How does a small helical protein grip a patch of strands and loops that is mostly oily, yet also carries hydroxyl groups, a lysine and polar backbone? That is the problem posed by this site on a DUF3833 domain-containing protein from Aurantimonadaceae.

The target sequence: MRRAAGAGLALLLALAGGCARPPDPSPGGFSVPAFFEGASVSKGTVKVALVSTTAFTARFEGVRKGSSLVLDERFLFEDGPRLQRWRLTEVSPGVYRGTVETQGEGERLAPPVPVEGRATRDGAVLVYDGIAPGGGGTRLGFRHVMTARPDGTVSNHVTVSKFGLPIATSAVVFAKTAAALDAAPPP

The starting 65-residue minibinder: MSKKERAEEFLKFFEYIVENPKKYGDLEELYEFFEFIRKIFEKNMPEYLPSFLELFEEFKRKYKR

A model of the two together, with the target as the first chain:
Amino acid sequence: MRRAAGAGLALLLALAGGCARPPDPSPGGFSVPAFFEGASVSKGTVKVALVSTTAFTARFEGVRKGSSLVLDERFLFEDGPRLQRWRLTEVSPGVYRGTVETQGEGERLAPPVPVEGRATRDGAVLVYDGIAPGGGGTRLGFRHVMTARPDGTVSNHVTVSKFGLPIATSAVVFAKTAAALDAAPPP
Amino acid sequence: MSKKERAEEFLKFFEYIVENPKKYGDLEELYEFFEFIRKIFEKNMPEYLPSFLELFEEFKRKYKR
């Protein structure tokens, strides 16, 4: 007969996803600043023109001050690292505003572009027009749909478009640790 | 969706741009978008590049780029 002193704790982490179910303007919302405060990691793929797939990972470092978050996302692509820096503020319950600065082909971050976001029942949606990490100067529309999962991880489905034409998609999992990331279900 | 179906979707979209460019943007922006998508065809769907270039040449003729 098996007794797990940590069974209750493990069950709470698996069931509640306590770190991933923050308050919002609707019941049981997700908090972007709460999830990304401190360290987190991701793995994902991008599918260009919906026919070519490449894999990538990222490491995150977030600093939260009140309703604001400064988040550095350090991608690792096959052709090297890229930085994306987010500055997000929850300006009213479940409403995010801020900027993102993205490293394109060069070493410098492109100028900041505005980001808008909204909490959803189980996650958040962020949208902006900007360049792709590692990309040229072409402005593209990005729509991130994040969903918190019961195991405390977050899926992120990204649509990249211009003039309404879908150009690429990305599917990503975020986790607070590498171990959680390795154990996570696909996005 | 197959590569063929995706390429045809891109080509059809650019036919709309050639037919009604003002709906989408100014001509310089559209020219840059044609160039951006050309690179996607070259890298990901090269067998369909000639069809895309035909549309790009039609756009250039009509709108003096």

Every structure and outcome here is computed, with the modelled interface as the basis for judgment, and nothing is measured. Edits always refer to the binder, and each design is built on and compared with the working design, the best so far.

## Design 1

If R6V/Y24F/N44Y were adopted, would it be worth keeping?

Result: Yes, predicted binding improves, and this becomes the working design.

On helix 2, Y44 gives up asparagine's hydrogen bond to target S52 but adds packing on V51. On helix 1, V6 still meets target A49 and L50, while loop residue F24 stays on target F163. A greasier face plausibly suits these nonpolar partners, though no single edit can take the credit.

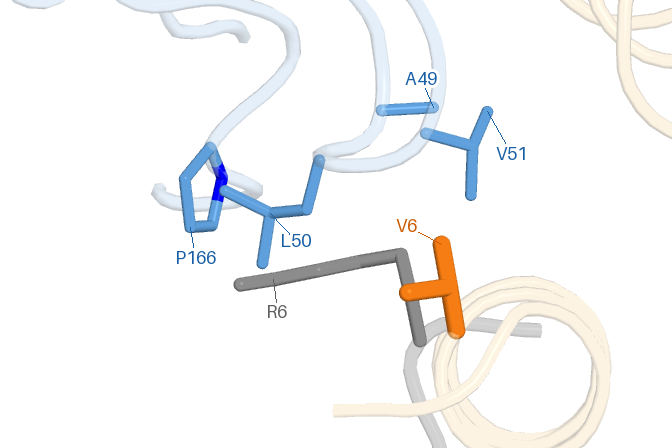
R6V near target A49, L50 and V51, with the old side chain gray, the new one orange and target residues blue. Only one of the repeated predictions is pictured each time, with dashes for its possible hydrogen bonds; only those that persist from model to model count as bonds in the text.

## Design 2

Is binding increased, decreased or unchanged by M45F?

Result: Essentially unchanged in the prediction, so M45 stays.

The loop methionine only grazes target A49, whereas phenylalanine rests against A49 and V51. Extra contact alone does not guarantee a gain.

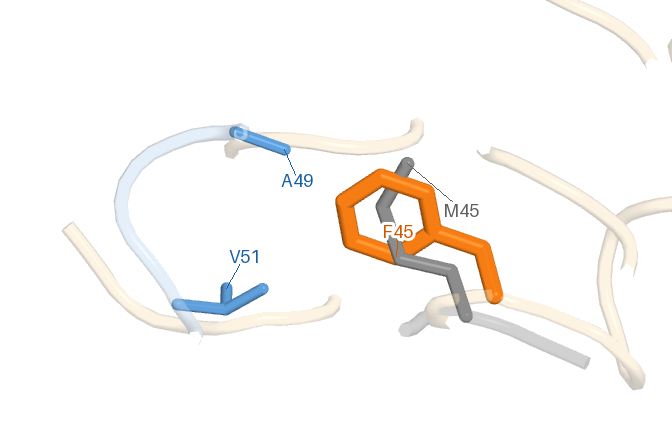
M45F beside target A49 and V51.

## Design 3

Is F24H/Y44E a help, a hindrance or neither?

Result: A hindrance to predicted binding, and it is dropped.

H24 nearly lets go of target F163. E44 hydrogen-bonds to target S52 but loses V48. Both edits trade nonpolar surface for polarity, apparently a poor exchange for at least one of them.

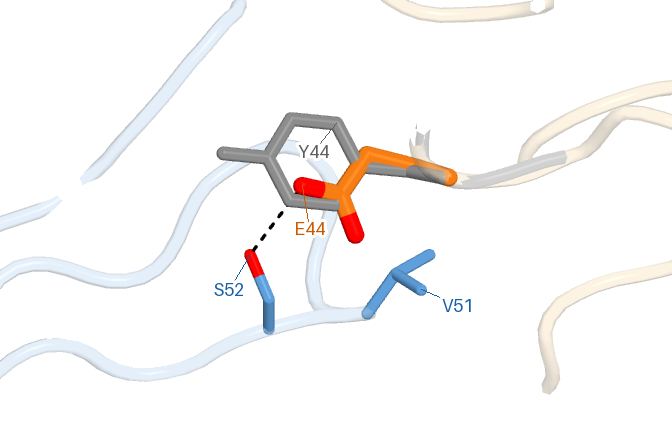
Y44E with target V51 and S52, the old binder overlaid on the new pose.

## Design 4

Does F10Y raise, lower or preserve binding?

Result: It raises predicted binding and joins the working design.

This helix 1 ring loses touch with target A49 in this model but stays on L165, and its new hydroxyl bonds to the backbone of target P166. Satisfying a backbone polar group while keeping the ring is the likely benefit.

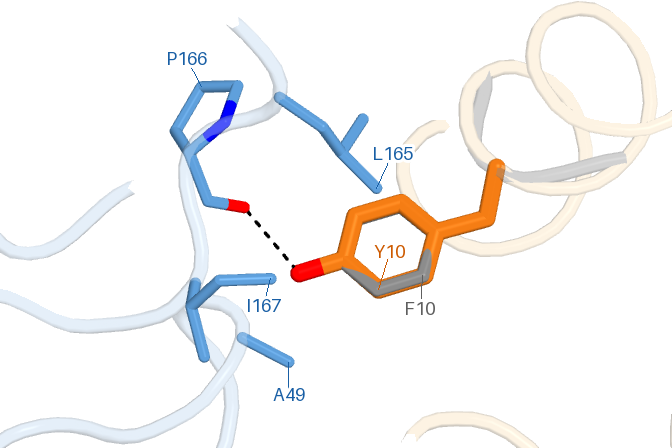
F10Y among target A49, L165, P166 and I167, the old binder overlaid on the new pose.

## Design 5

How would V6R/F33W change engagement with the target?

Result: It greatly weakens modelled engagement and is set aside.

R6 touches the same target residues as valine. On helix 2, W33 keeps target K162 and F163 and reaches T138, L140 and I167 too. The contacts do not explain the loss, though tryptophan's bulk or the returning charge could be responsible.

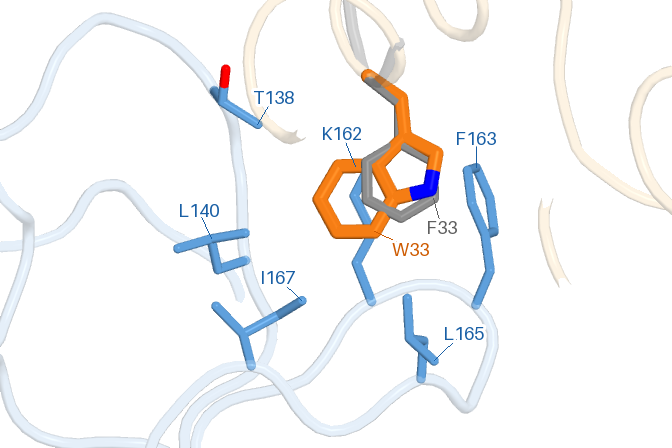
F33W amid target T138, L140, K162, F163 and I167.

## Design 6

Would E9M/E32D be worth keeping?

Result: Yes, computed binding improves, and both edits carry forward.

On helix 1, E9 has no steady partner, while M9 lies against the nonpolar ring of target P166. On helix 2, the shorter D32 turns a glancing contact into a hydrogen bond with target T138. Either or both may matter.

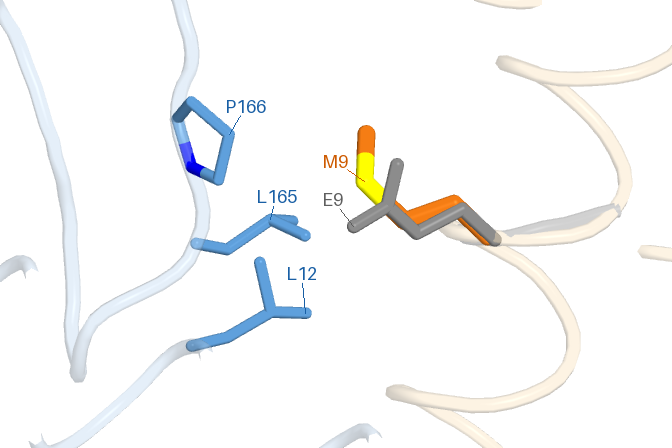
E9M near target L165 and P166, the old binder overlaid on the new pose.

## Design 7

Does E29R/F33Y leave binding increased, decreased or unchanged?

Result: Sharply decreased in the prediction, so neither edit stays.

E29, on helix 2, forms a salt bridge with target K162, and arginine replaces that attraction with a like charge. Y33 bonds to the K162 backbone but loses target L165, and binder L30 leaves target F163. Repulsion is a likely contributor.

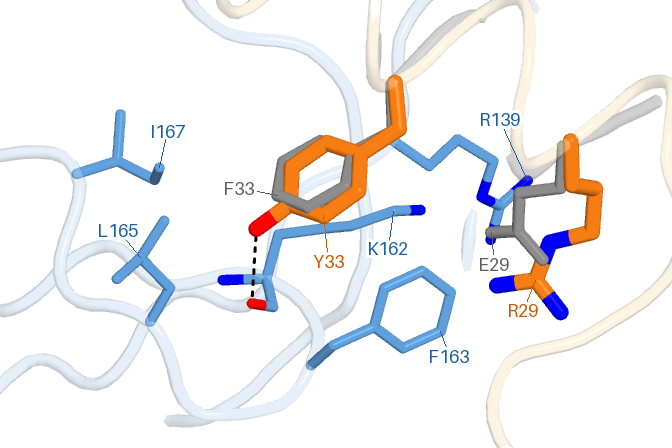
E29R/F33Y around target K162, F163 and L165.

## Design 8

What is the verdict on Y44F: help, hindrance or neither?

Result: Neither, as far as the model can tell, and Y44 remains.

Both rings cover target V48, V51 and S52, suggesting that this hydroxyl is dispensable.

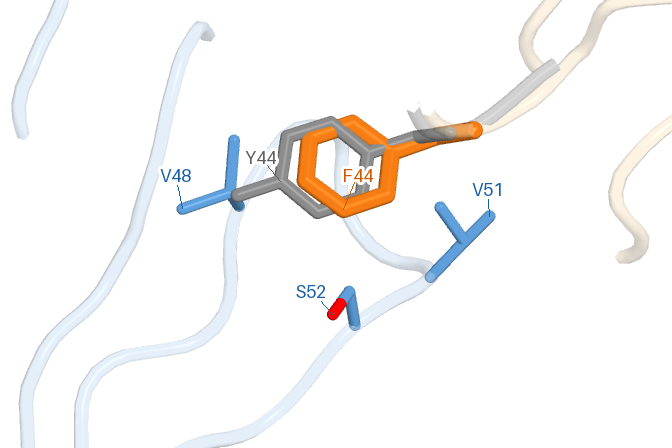
Y44F against target V48, V51 and S52.

## Design 9

Consider F36M/I40W. Does it raise, lower or preserve binding?

Result: It lowers predicted binding substantially and is discarded.

On helix 2, M36 keeps phenylalanine's target partners, T138, L140 and I167, while W40 fills out a marginal contact by reaching target A49 and V51. However, binder V6 and Y10 lose A49, and D32 loses its hydrogen bond. The larger ring may crowd its neighbors, or methionine may fit less snugly.

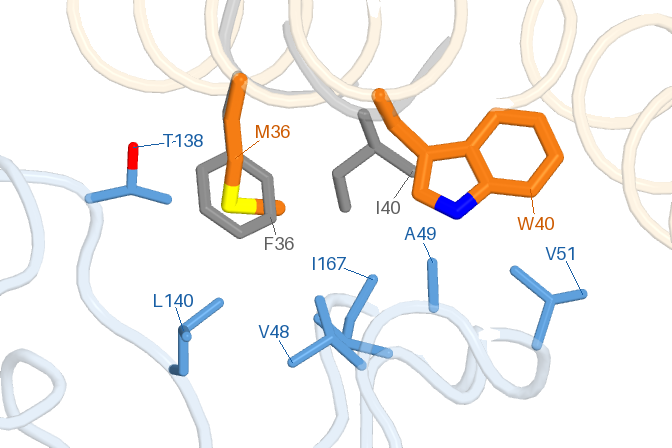
F36M/I40W with target A49, V51, T138, L140 and I167.

## Design 10

How would Y16F affect engagement?

Result: Modelled engagement is about the same, so Y16 is retained.

Neither ring holds a steady target contact from this spot on helix 1, leaving little to gain or lose.

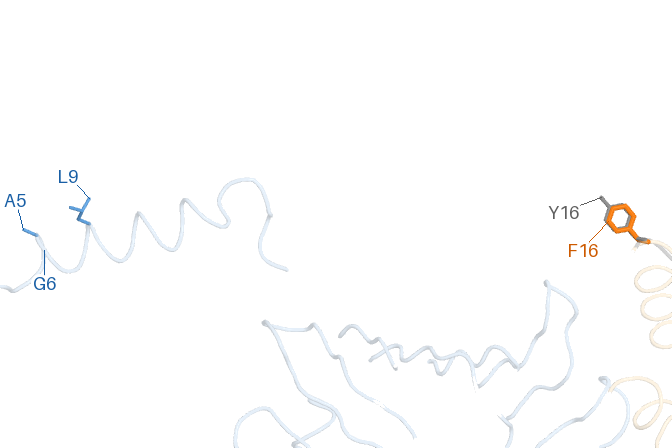
Y16F with target A5, G6 and L9.

## Design 11

Would Y10F/Y16K/K64L be worth adopting?

Result: No, predicted binding declines.

F10 keeps target A49 and L165 but cannot hydrogen-bond to the P166 backbone. Binder positions 16 and 64 have no lasting target contact before or after. The missing hydroxyl is the natural suspect, in line with design 4.

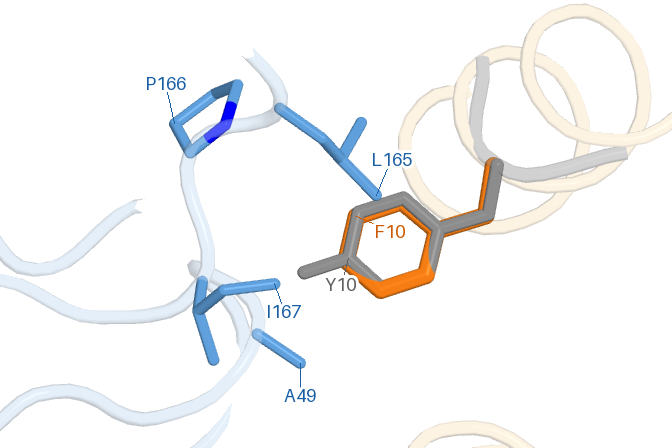
Y10F beside target A49, L165 and P166.

## Design 12

Is the effect of Y16R/F24H/F33Y an increase, a decrease or no change?

Result: A decrease in computed binding, and the working design stands.

R16 finds no steady partner, and H24 again only brushes target F163. Y33 again swaps packing on target L165 for a bond to the K162 backbone. The new hydrogen bond seems unable to offset the lost packing.

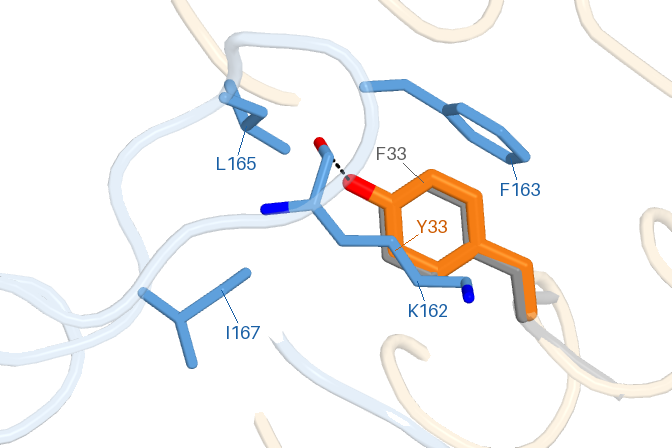
F33Y near target K162, F163 and L165.

## Design 13

Does F13I/F14E/E19I help, hinder or do neither?

Result: It severely hinders predicted binding and is not kept.

All of these lie on helix 1. I13 holds target L165 but loses F163, E14 gives up a faint touch on L165, and position 19 stays out of contact. The binder also shifts on the target, perhaps because the lost rings support its own fold as well.

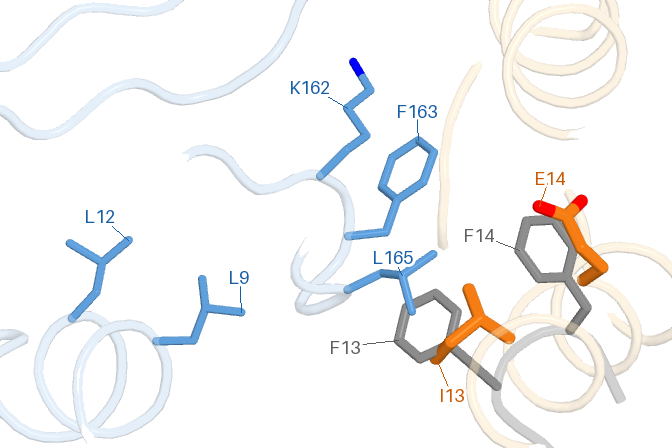
F13I/F14E with target K162, F163 and L165.

## Design 14

Is binding raised, lowered or preserved by E15Q/F36I/I40S?

Result: Lowered, according to the model, so these edits go.

I36 keeps target T138 but loses L140 and I167, suggesting that it is too short for this patch. S40 only skims target A49, and position 15 remains unengaged. Binder V6, M9 and D32 also lose contacts.

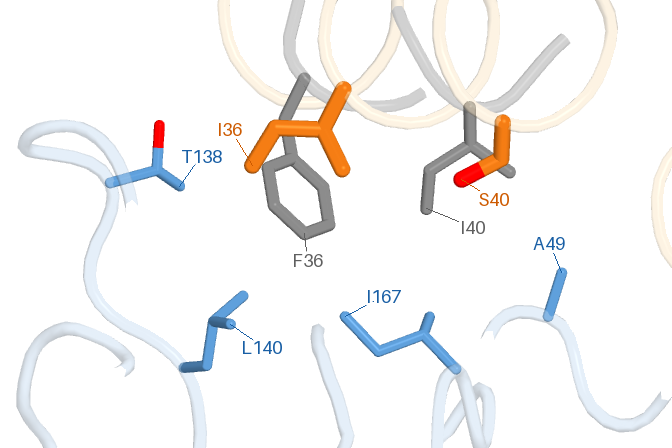
F36I/I40S near target A49, T138, L140 and I167.

## Design 15

What would M9F/E29F do to engagement?

Result: Predicted engagement weakens greatly, and the pair is rejected.

F9 adds target L165 to its contact with P166, but F29 loses both the salt bridge to target K162 and the packing on F163. As in design 7, a large decline accompanies removal of the glutamate, this time without a like charge.

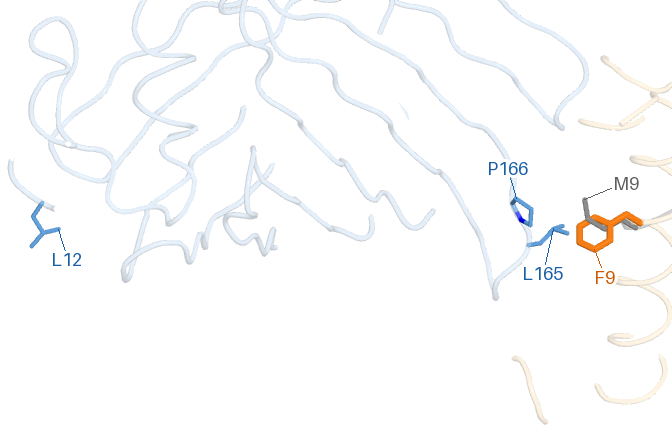
M9F beside target L165 and P166.

## Design 16

If F13M/F36I were adopted, would it be worth keeping?

Result: No, computed binding falls steeply.

M13 keeps target F163 and L165, though a flexible chain may cover them less well than a ring. I36 again loses target L140 and I167, and binder D32 again loses its bond to target T138.

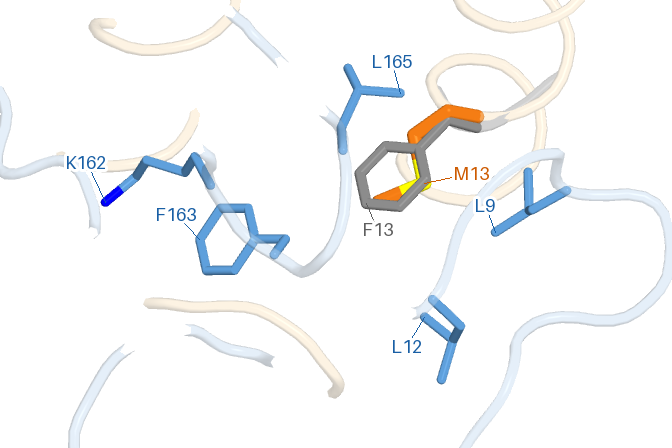
F13M with target K162, F163 and L165.

## Design 17

Would you classify binding with Y44H as increased, decreased or unchanged?

Result: About unchanged in the prediction, so tyrosine stays.

H44 still covers target V48, V51 and S52 and adds a hydrogen bond to S52. Ring coverage appears to count for more here than that bond.

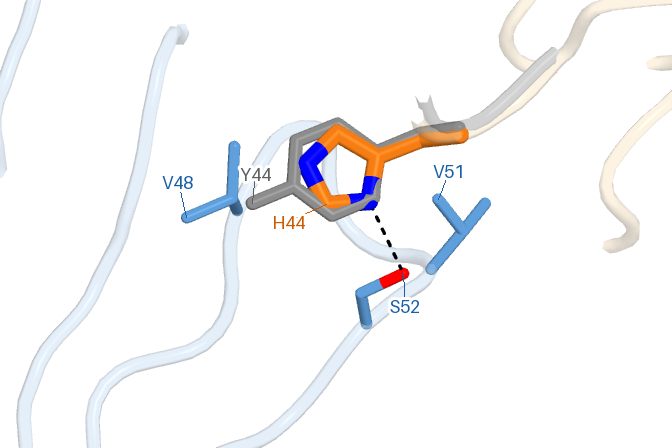
Y44H against target V48, V51 and S52.

## What the target wants

The best overall is design 6, carrying R6V/E9M/F10Y/Y24F/E32D/N44Y. Its modelled interface is confident, and it is predicted to bind far better than the starting design.

Its sequence: MSKKEVAEMYLKFFEYIVENPKKFGDLEELYDFFEFIRKIFEKYMPEYLPSFLELFEEFKRKYKR

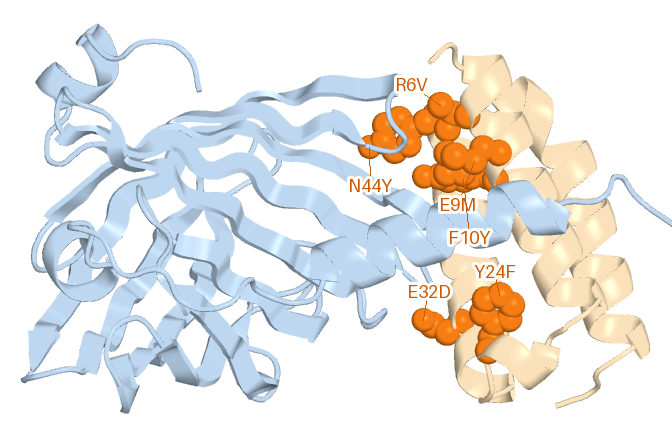
The final complex, with the target pale blue, the binder pale orange and side chains that differ from the start as orange spheres.

The predictions favor a largely aromatic face with a few well-placed polar groups. Binder F13, F24, L30 and F33 gather around target F163, with F13 and F33 also on L165, while F36 covers target L140 and I167. Nonpolar V6 and M9 meet target L50 and P166, respectively. Position 44 accepts tyrosine, phenylalanine or histidine over target V48, V51 and S52.

The favored polar contacts are binder Y10 to the target P166 backbone, E29 to target K162 and, less certainly, D32 to target T138. Only the Y10 gain is isolated by a single edit.

The models argue against removing the negative charge at binder position 29, replacing the phenylalanines at 13, 24, 33 or 36, or putting tryptophan at 40, although all these warnings come from combined edits. Added contacts look useful only when the existing packing and charge pairing survive.